Designing a minibinder against RsfS

The target is the ribosomal silencing factor RsfS from Bacteroidota.

Target sequence: MIKNRNFENQLIVDAVVDSMKSKKAKNIVVMDFGRMRQMVCDYFVICQAANTPQAEAIADSIIYNLRHTPGLHPIGIEGRQNAEWILLDYGSVVVHVFQEKARQFYRIEDLWADAEFTHVAETD

Starting binder sequence: MPTLAARIFALAIARAASDDAEVYDAPNGYVVIHFRDTGRYYAVRTEDGEWVIEPDLDEDEVREVVR

A model of the two together, with the target as the first chain:
């Protein structure tokens, strides 16, 4: 049984990660909640920006790229004004762009430590 | 109904601030954090693309804030 939603989700995650890399995001982490099915979404994709302009650029790149391929718009965008923590809600995939202080303070990875974690290799 | 973002935000605040907190949905898009160690409440929601926090409330205050 091949599930279209798992395949579609992986395409979304891959596109988000590529957009993050293209804008030199650091510490990119994918959290897969597939085994935890009590979660409201299937994936978090989390990264770190060094400053407000970079956080905005990463978020804008994701929105632009996903709109073109695979043709998705976010259901919700939160925190873009000050950009310490920007959340892009794509339903099954939720994207988090943090500046360092906010990432260290909230530590959202620890809320669901039982998720399957992938730490994406950075491009220098 | 609270947004997914409001729920994530509430859980993140609760974890950052306390080992003993209850998080639940409330009216008007709020998610409430009850810090059982202090008896204090936070009410959080999203509004116009931003995070909104009503911090450090007592029981009567949180009841009024959410309704």
């Amino acid at each position: 049984m091949i599930k279209n939603r798992n395949f579609e989700n992986q395409l979304i995650v891959d596109a988000v990660v590529d957009s993050m890399k293209s804008k030199k995001a650091k510490n990119i982490v994918v959290m897969d909640f597939g085994r935890m099915r009590q979660m409201v979404c299937d994936y978090f994709v989390i990264c770190q920006a060094a400053n407000t302009p970079q956080a905005e650029a990463i978020a804008d790149s994701i929105i632009y790229n996903l709109r073109h391929t695979p043709g998705l718009h976010p259901i919700g965008i939160e925190g873009r004004q000050n950009a310490e923590w920007i959340l892009l809600d794509y339903g099954s995939v939720v994207v988090h762009v943090f500046q360092e202080k906010a990432r260290q303070f909230y530590r959202i990875e620890d809320l669901w430590a039982d998720a399957e974690f992938t730490h994406v290799a950075e491009t220098d | 109904m609270p947004t997914l973002a409001a729920r994530i935000f509430a859980l993140a605040i609760a974890r950052a601030a306390s080992d003993d907190a209850e998080v639940y949905d409330a009216p008007n898009g709020y998610v409430v954090i009850h810090f059982r160690d202090t008896g204090r409440y936070y009410a959080v929601r999203t509004e116009d693309g931003e995070w909104v926090i009503e911090p450090d409330l007592d029981e009567d205050e949180v009841r009024e804030v959410v309704r």

All the structures and binding outcomes described here come from computation, and none has been measured.

We begin with T46→D, on the binder's third strand, where the threonine rests against E78 of the target. The result is a large predicted loss, and the starting design remains the incumbent. With aspartate here the binder cannot be placed on the target with any confidence. The likely cause is repulsion, since the substitution sets one carboxylate beside another.

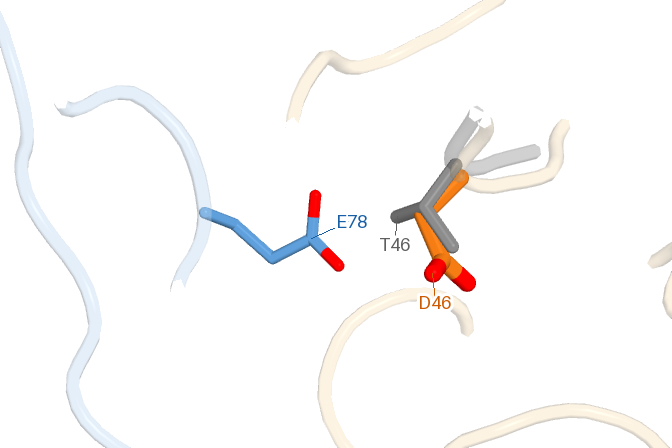
T46→D beside target E78, with the old side chain in gray, the new one in orange and target residues in blue. These views use one predicted model apiece and draw its polar contacts as dashes; the discussion ignores those that don't recur across predictions.

Round two is E50→Q, on the fourth strand. The glutamate hydrogen-bonds through its backbone to target E78, and also bonds to the backbone of target Q81. The substitution is predicted to be neutral and is not kept. Glutamine retains the bond to E78, and both touches and hydrogen-bonds to Q81, which suggests that the negative charge is dispensable.

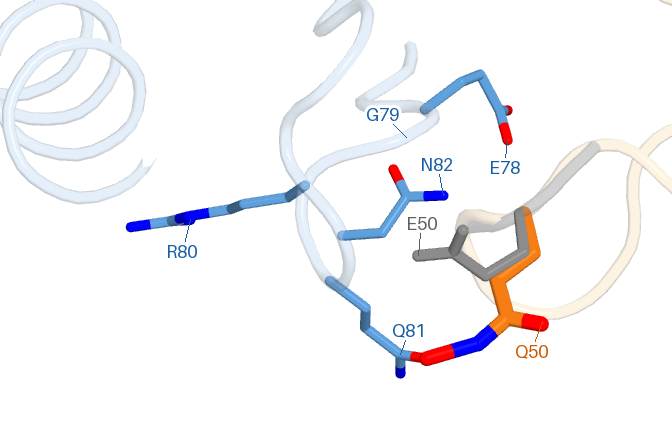
E50→Q with the target stretch from E78 to N82.

Next comes T46→A, which shortens the side chain lying against target E78. Predicted affinity is about the same, and threonine stays. Alanine still reaches E78, although binder A5 loses touch with that residue and binder F9 with target W85. The threonine hydroxyl seems to contribute little, so the trouble with aspartate is probably the charge it adds.

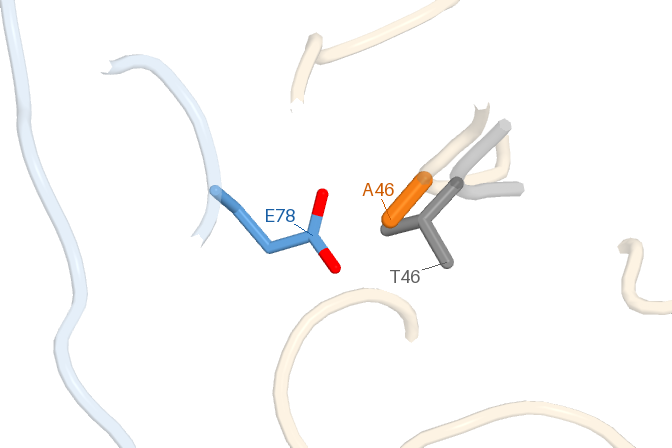
T46→A next to target E78.

Round four moves to the binder's first helix with A12→R. The alanine methyl sits against the rings of target W85 and Y106. The modelled interaction gets much weaker, and no reliable docking emerges. Arginine presumably has nowhere to put its long, charged side chain where the helix comes so close to an aromatic surface.

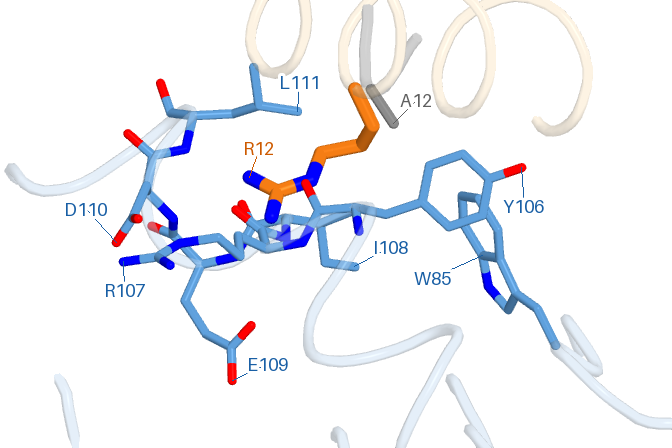
A12→R laid onto the earlier design's pose, with target W85 and Y106 through L111.

One turn back along that helix, I8→L alters a residue nestled among target F44, W85 and H96. This is predicted to be deleterious, and isoleucine is retained. Leucine keeps F44 but trades W85 and H96 for target W112. The two side chains are equal in size and similarly hydrophobic, so the position of the branch is probably what matters.

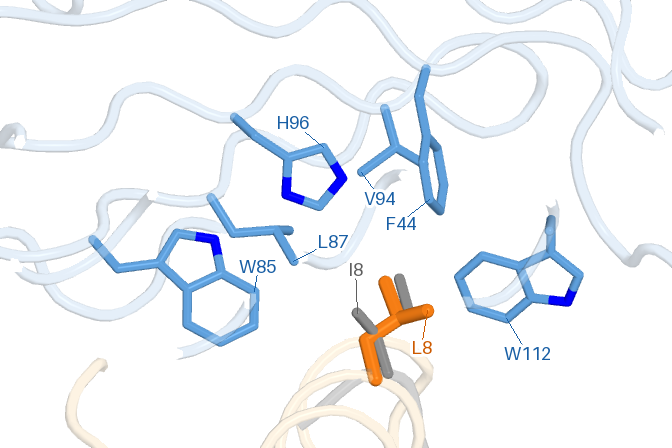
I8→L among target F44, W85, L87, V94, H96 and W112.

Round six, A12→V, adds two methyl groups to the alanine facing target W85 and Y106. Predicted affinity is far lower, and the binder finds no well-defined position. Valine is uncharged, so taken with arginine it points to a lack of room at position 12. Its beta branching, which is less comfortable in a helix, may add to the cost.

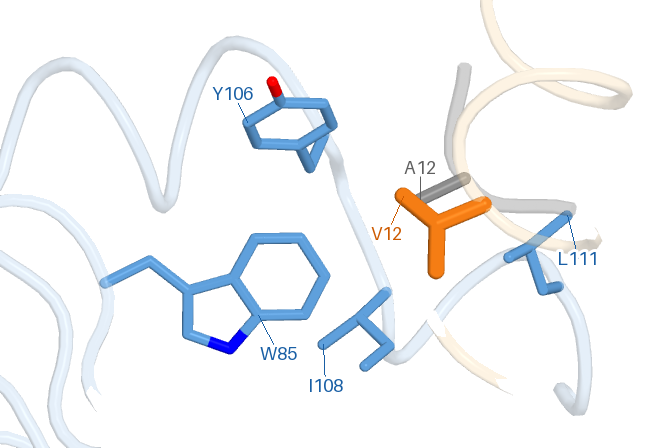
A12→V with target W85, Y106, I108 and L111.

On the fourth strand, W51→N replaces an indole that lies across target E78, G79, W85 and L87. It is predicted to destabilize the complex severely. There is no trustworthy bound structure to inspect, but a small polar amide could hardly cover the same surface, particularly the hydrophobic part formed by W85 and L87.

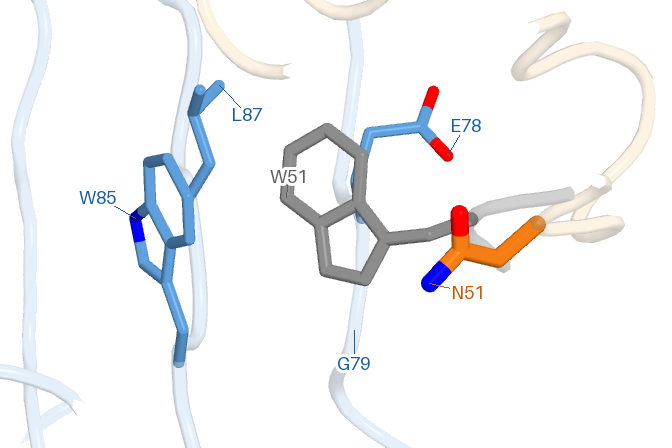
W51→N laid onto the earlier design's pose, with target E78, G79, W85 and L87.

Round eight is F9→L, in the first helix, where the phenyl ring contacts target W85 and Y106. This gives a predicted gain, and the L9 design becomes the incumbent. In this model leucine touches only Y106, and binder A12 loses its contact with W85. The contacts alone do not explain the gain; perhaps a smaller aliphatic side chain fits more easily beside the target's rings.

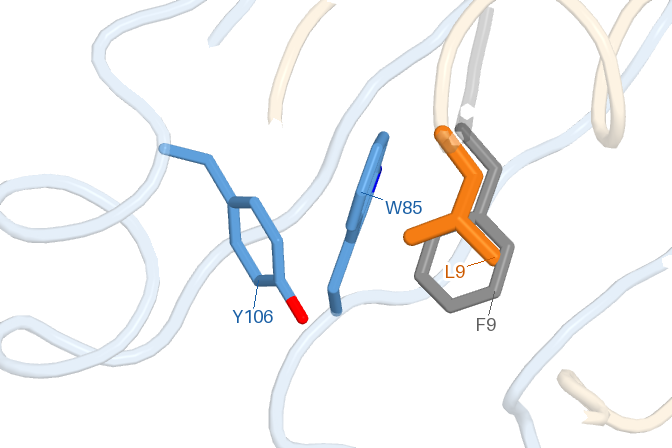
F9→L beside target W85 and Y106.

W51→Y follows, on the L9 background. Here the tryptophan covers target E78, G79, W85 and L87 and also hydrogen-bonds to the W85 backbone. The modelled interaction gets weaker. Tyrosine preserves the hydrogen bond and most of the packing but no longer reaches L87. New contacts from binder L4 to target V94 and from binder L9 to target W85 apparently do not make up for the smaller ring.

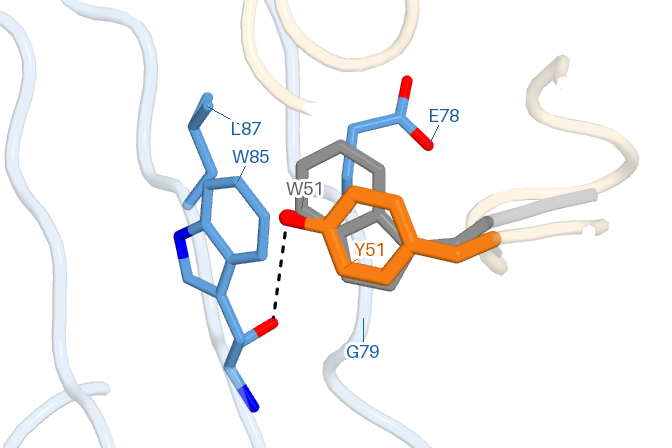
W51→Y against target E78, G79, W85 and L87.

Round ten is E50→P. In the incumbent, the glutamate lies against target G79 and Q81, with its hydrogen bonds to target E78 and the Q81 backbone in place. The predicted loss is large. The binder shifts, leaving proline just grazing target Y106. Binder T3 and L4 now meet target E78, and L4 also meets L87, while binder A5 loses both and I8 leaves target W85. Proline lacks an amide hydrogen and restricts the backbone, so it probably disrupts the strand's pairing with the target.

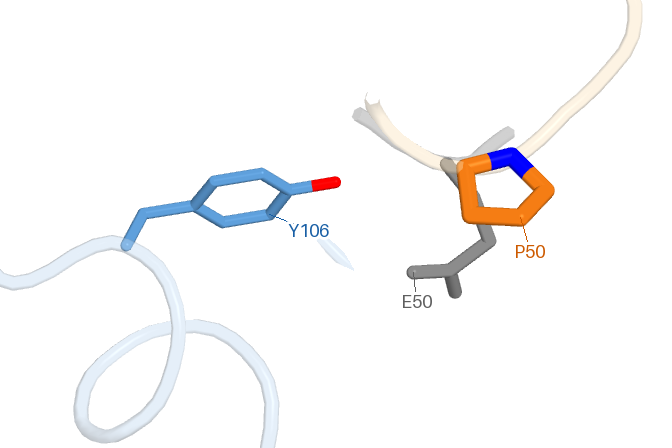
E50→P with target Y106, the earlier binder laid onto the new pose.

E50→L puts a hydrophobic side chain at the same site, alongside target E78, G79 and Q81. It is predicted to be strongly deleterious. Leucine makes no lasting contact with the target, and over in the helix binder L11 and R15 lose their packing against target L111 and D110, respectively. Since glutamine is tolerated in the starting design, the position seems to need a polar group that can hydrogen-bond at Q81.

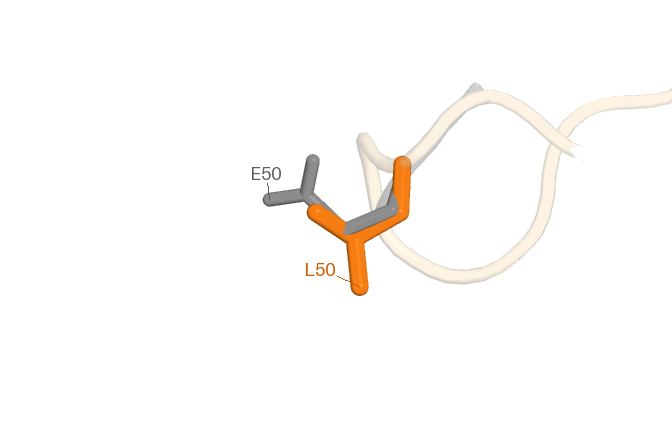
E50→L, the earlier binder laid onto the new pose, with no target residue near enough to draw.

Round twelve, W51→F, returns to the tryptophan that spans target E78, G79, W85 and L87. Predicted affinity is lower, and the incumbent stands. Phenylalanine misses L87, as tyrosine does, and also gives up the hydrogen bond to the W85 backbone. Both single rings cost less than asparagine, suggesting that an aromatic face does part of the job and the indole's reach does the rest.

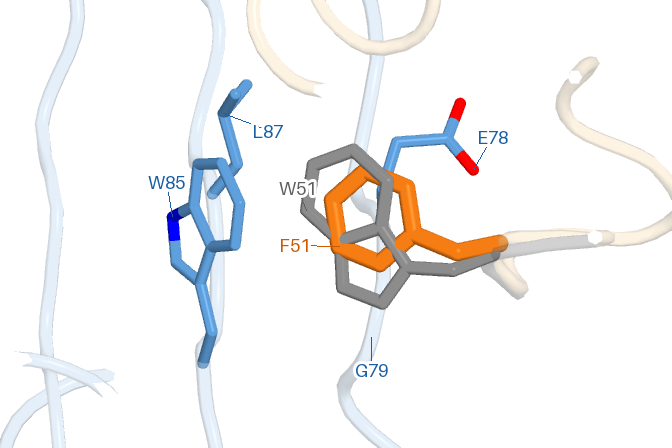
W51→F against target E78, G79, W85 and L87.

Toward the end of the first helix, A16→Y enlarges a residue that touches target F105. The substitution is predicted to destabilize the complex. Tyrosine still contacts F105 but finds no new partner, and binder E50 loses its backbone hydrogen bond to target E78. The bulky ring may nudge the binder enough to disturb the other side of the interface.

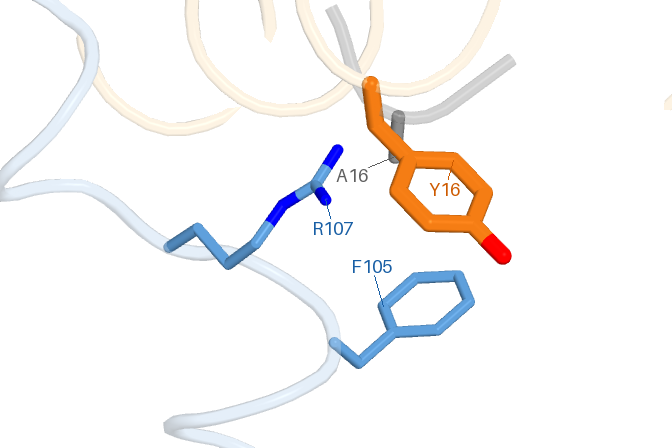
A16→Y near target F105 and R107.

Round fourteen is R15→Q. This helix arginine forms a salt bridge with target D110 and leans on D110 and L111, while sitting close to the like charge of target R107. The modelled interaction gets stronger, and Q15 joins L9 in the incumbent. Glutamine hydrogen-bonds to the backbone of target Y106 and R107 and lies against R107 and L111. Those bonds, together with relief of the repulsion, plausibly outweigh the lost salt bridge.

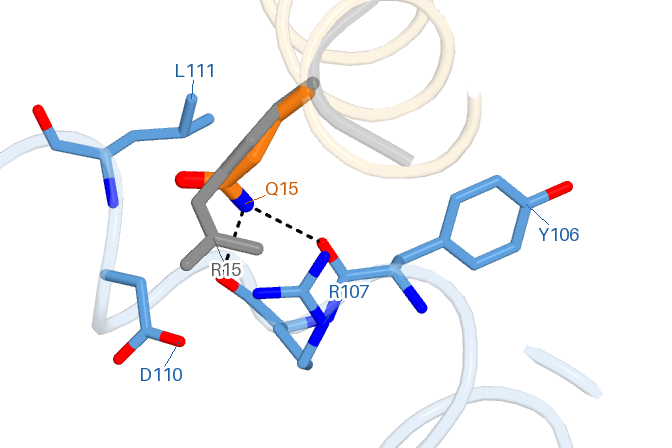
R15→Q with target Y106, R107, D110 and L111.

Two residues along, A17→L changes an alanine that has no consistent contact with the target. It is predicted to be beneficial and is carried forward with L9 and Q15. Leucine reaches target F105, and binder Q15 gains a backbone hydrogen bond to target R107. The longer side chain probably extends the hydrophobic interface and helps seat this end of the helix.

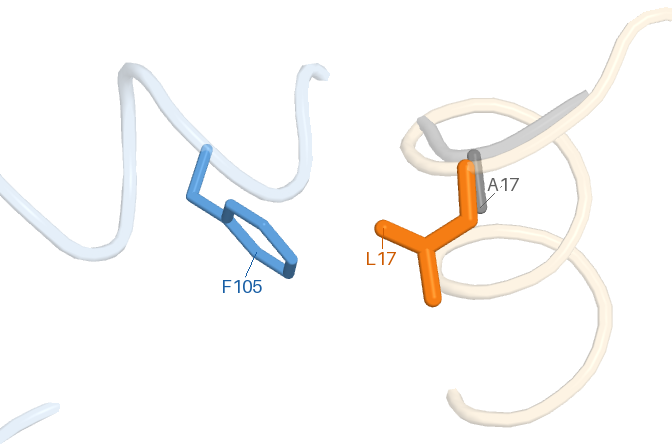
A17→L beside target F105.

Round sixteen, A16→S, adds a hydroxyl to the neighbouring alanine, which also rests on target F105. Predicted affinity is essentially unchanged, so alanine stays. Serine keeps the contact and adds a hydrogen bond to the F105 backbone, which may only repay the cost of taking the hydroxyl out of water. Set beside tyrosine, this suggests that small size matters more than polarity here.

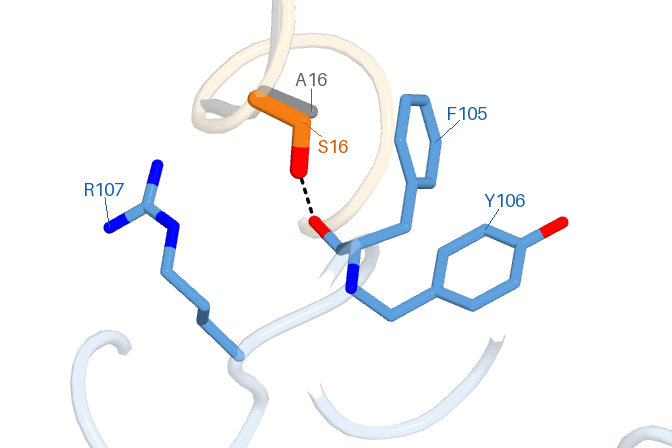
A16→S with target F105, Y106 and R107.

G49→L falls in the binder loop leading into the fourth strand, where glycine makes a main-chain hydrogen bond with the backbone of target G79. A large predicted loss follows, with no dependable placement of the binder. Glycine may be needed either for a turn conformation that leucine adopts poorly or to let the two backbones approach closely.

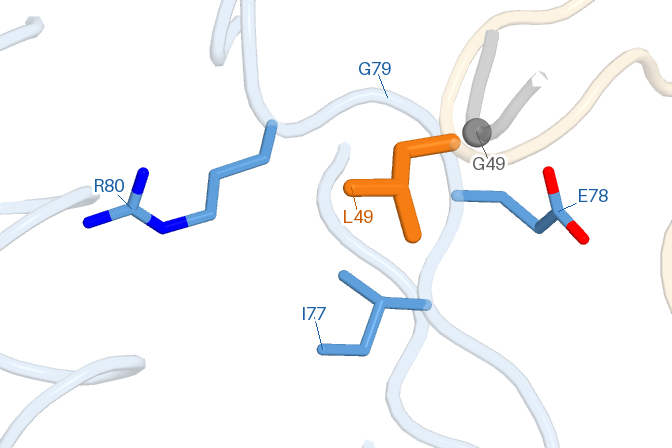
G49→L laid onto the earlier design's pose, with target I77, E78, G79 and R80.

Round eighteen is I53→A, at a fourth-strand residue that only brushes target Y106. The modelled interaction becomes far weaker. Alanine has no persistent target contact, but losing so marginal a touch hardly accounts for the size of the effect. The isoleucine may instead support the binder's own fold, holding strand and helix in position.

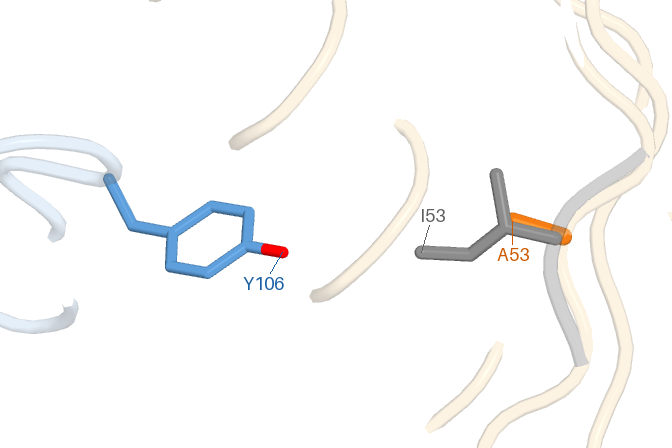
I53→A near target Y106.

L9→Q revisits the helix leucine, which in the current incumbent contacts both W85 and Y106 of the target. Predicted affinity is much lower, and leucine is kept. Glutamine holds on to W85 but loses Y106. A polar amide is probably a poor match for this aromatic patch, where phenylalanine serves and leucine serves better.

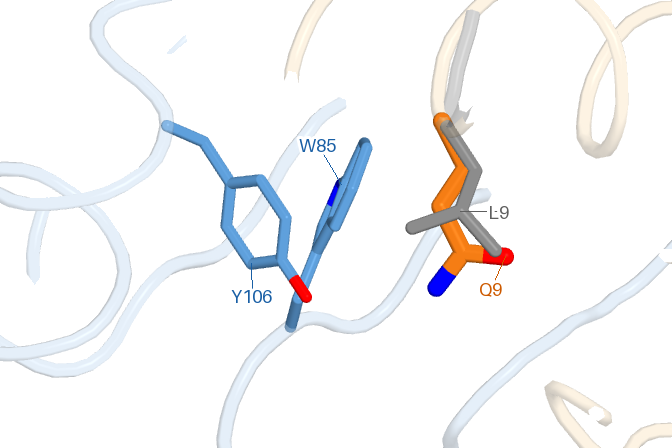
L9→Q beside target W85 and Y106.

The best design overall carries F9→L, R15→Q and A17→L. Its interface is modelled with confidence, and it represents a large predicted gain over the start.

Final binder sequence: MPTLAARILALAIAQALSDDAEVYDAPNGYVVIHFRDTGRYYAVRTEDGEWVIEPDLDEDEVREVVR

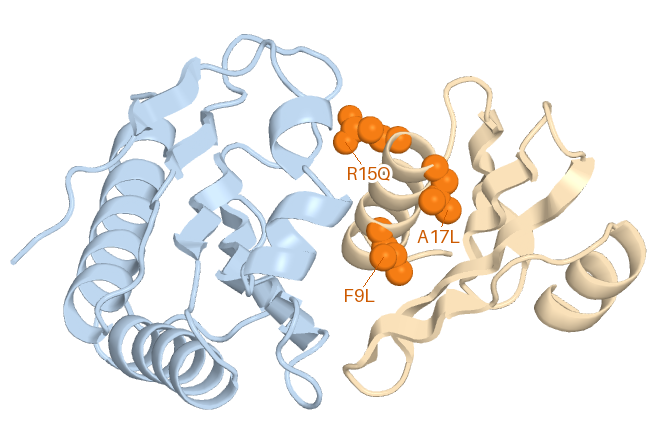
The whole final complex, with the target in pale blue, the binder in pale orange and the side chains that differ from the start as orange spheres.

Against RsfS, the predictions favor a helix with closely fitted, mostly aliphatic side chains over the target's aromatic surface. Binder position 8 prefers isoleucine to leucine against target F44, W85 and H96, while position 9 prefers leucine to phenylalanine or glutamine against target W85 and Y106. Position 12 is best left as alanine, and position 16 small, either alanine or serine. A leucine at 17 usefully reaches target F105. At 15, neutral glutamine bonding to the target backbone is favored over a positive charge near target R107. Binder L4, A5 and L11 also pack into this interface, but their preferences are untested.

Along the target's E78 to Q81 stretch, the predictions favor glycine at binder position 49, a hydrogen-bonding glutamate or glutamine at 50, and tryptophan at 51 to span target W85 and L87. Threonine or alanine will do at 46, and isoleucine is worth keeping at 53 despite its minimal contact. They argue against an acid at 46 beside target E78, added bulk at 12 or 49, a large ring at 16, a polar residue at 9, proline or leucine at 50, and smaller side chains at 51 or 53.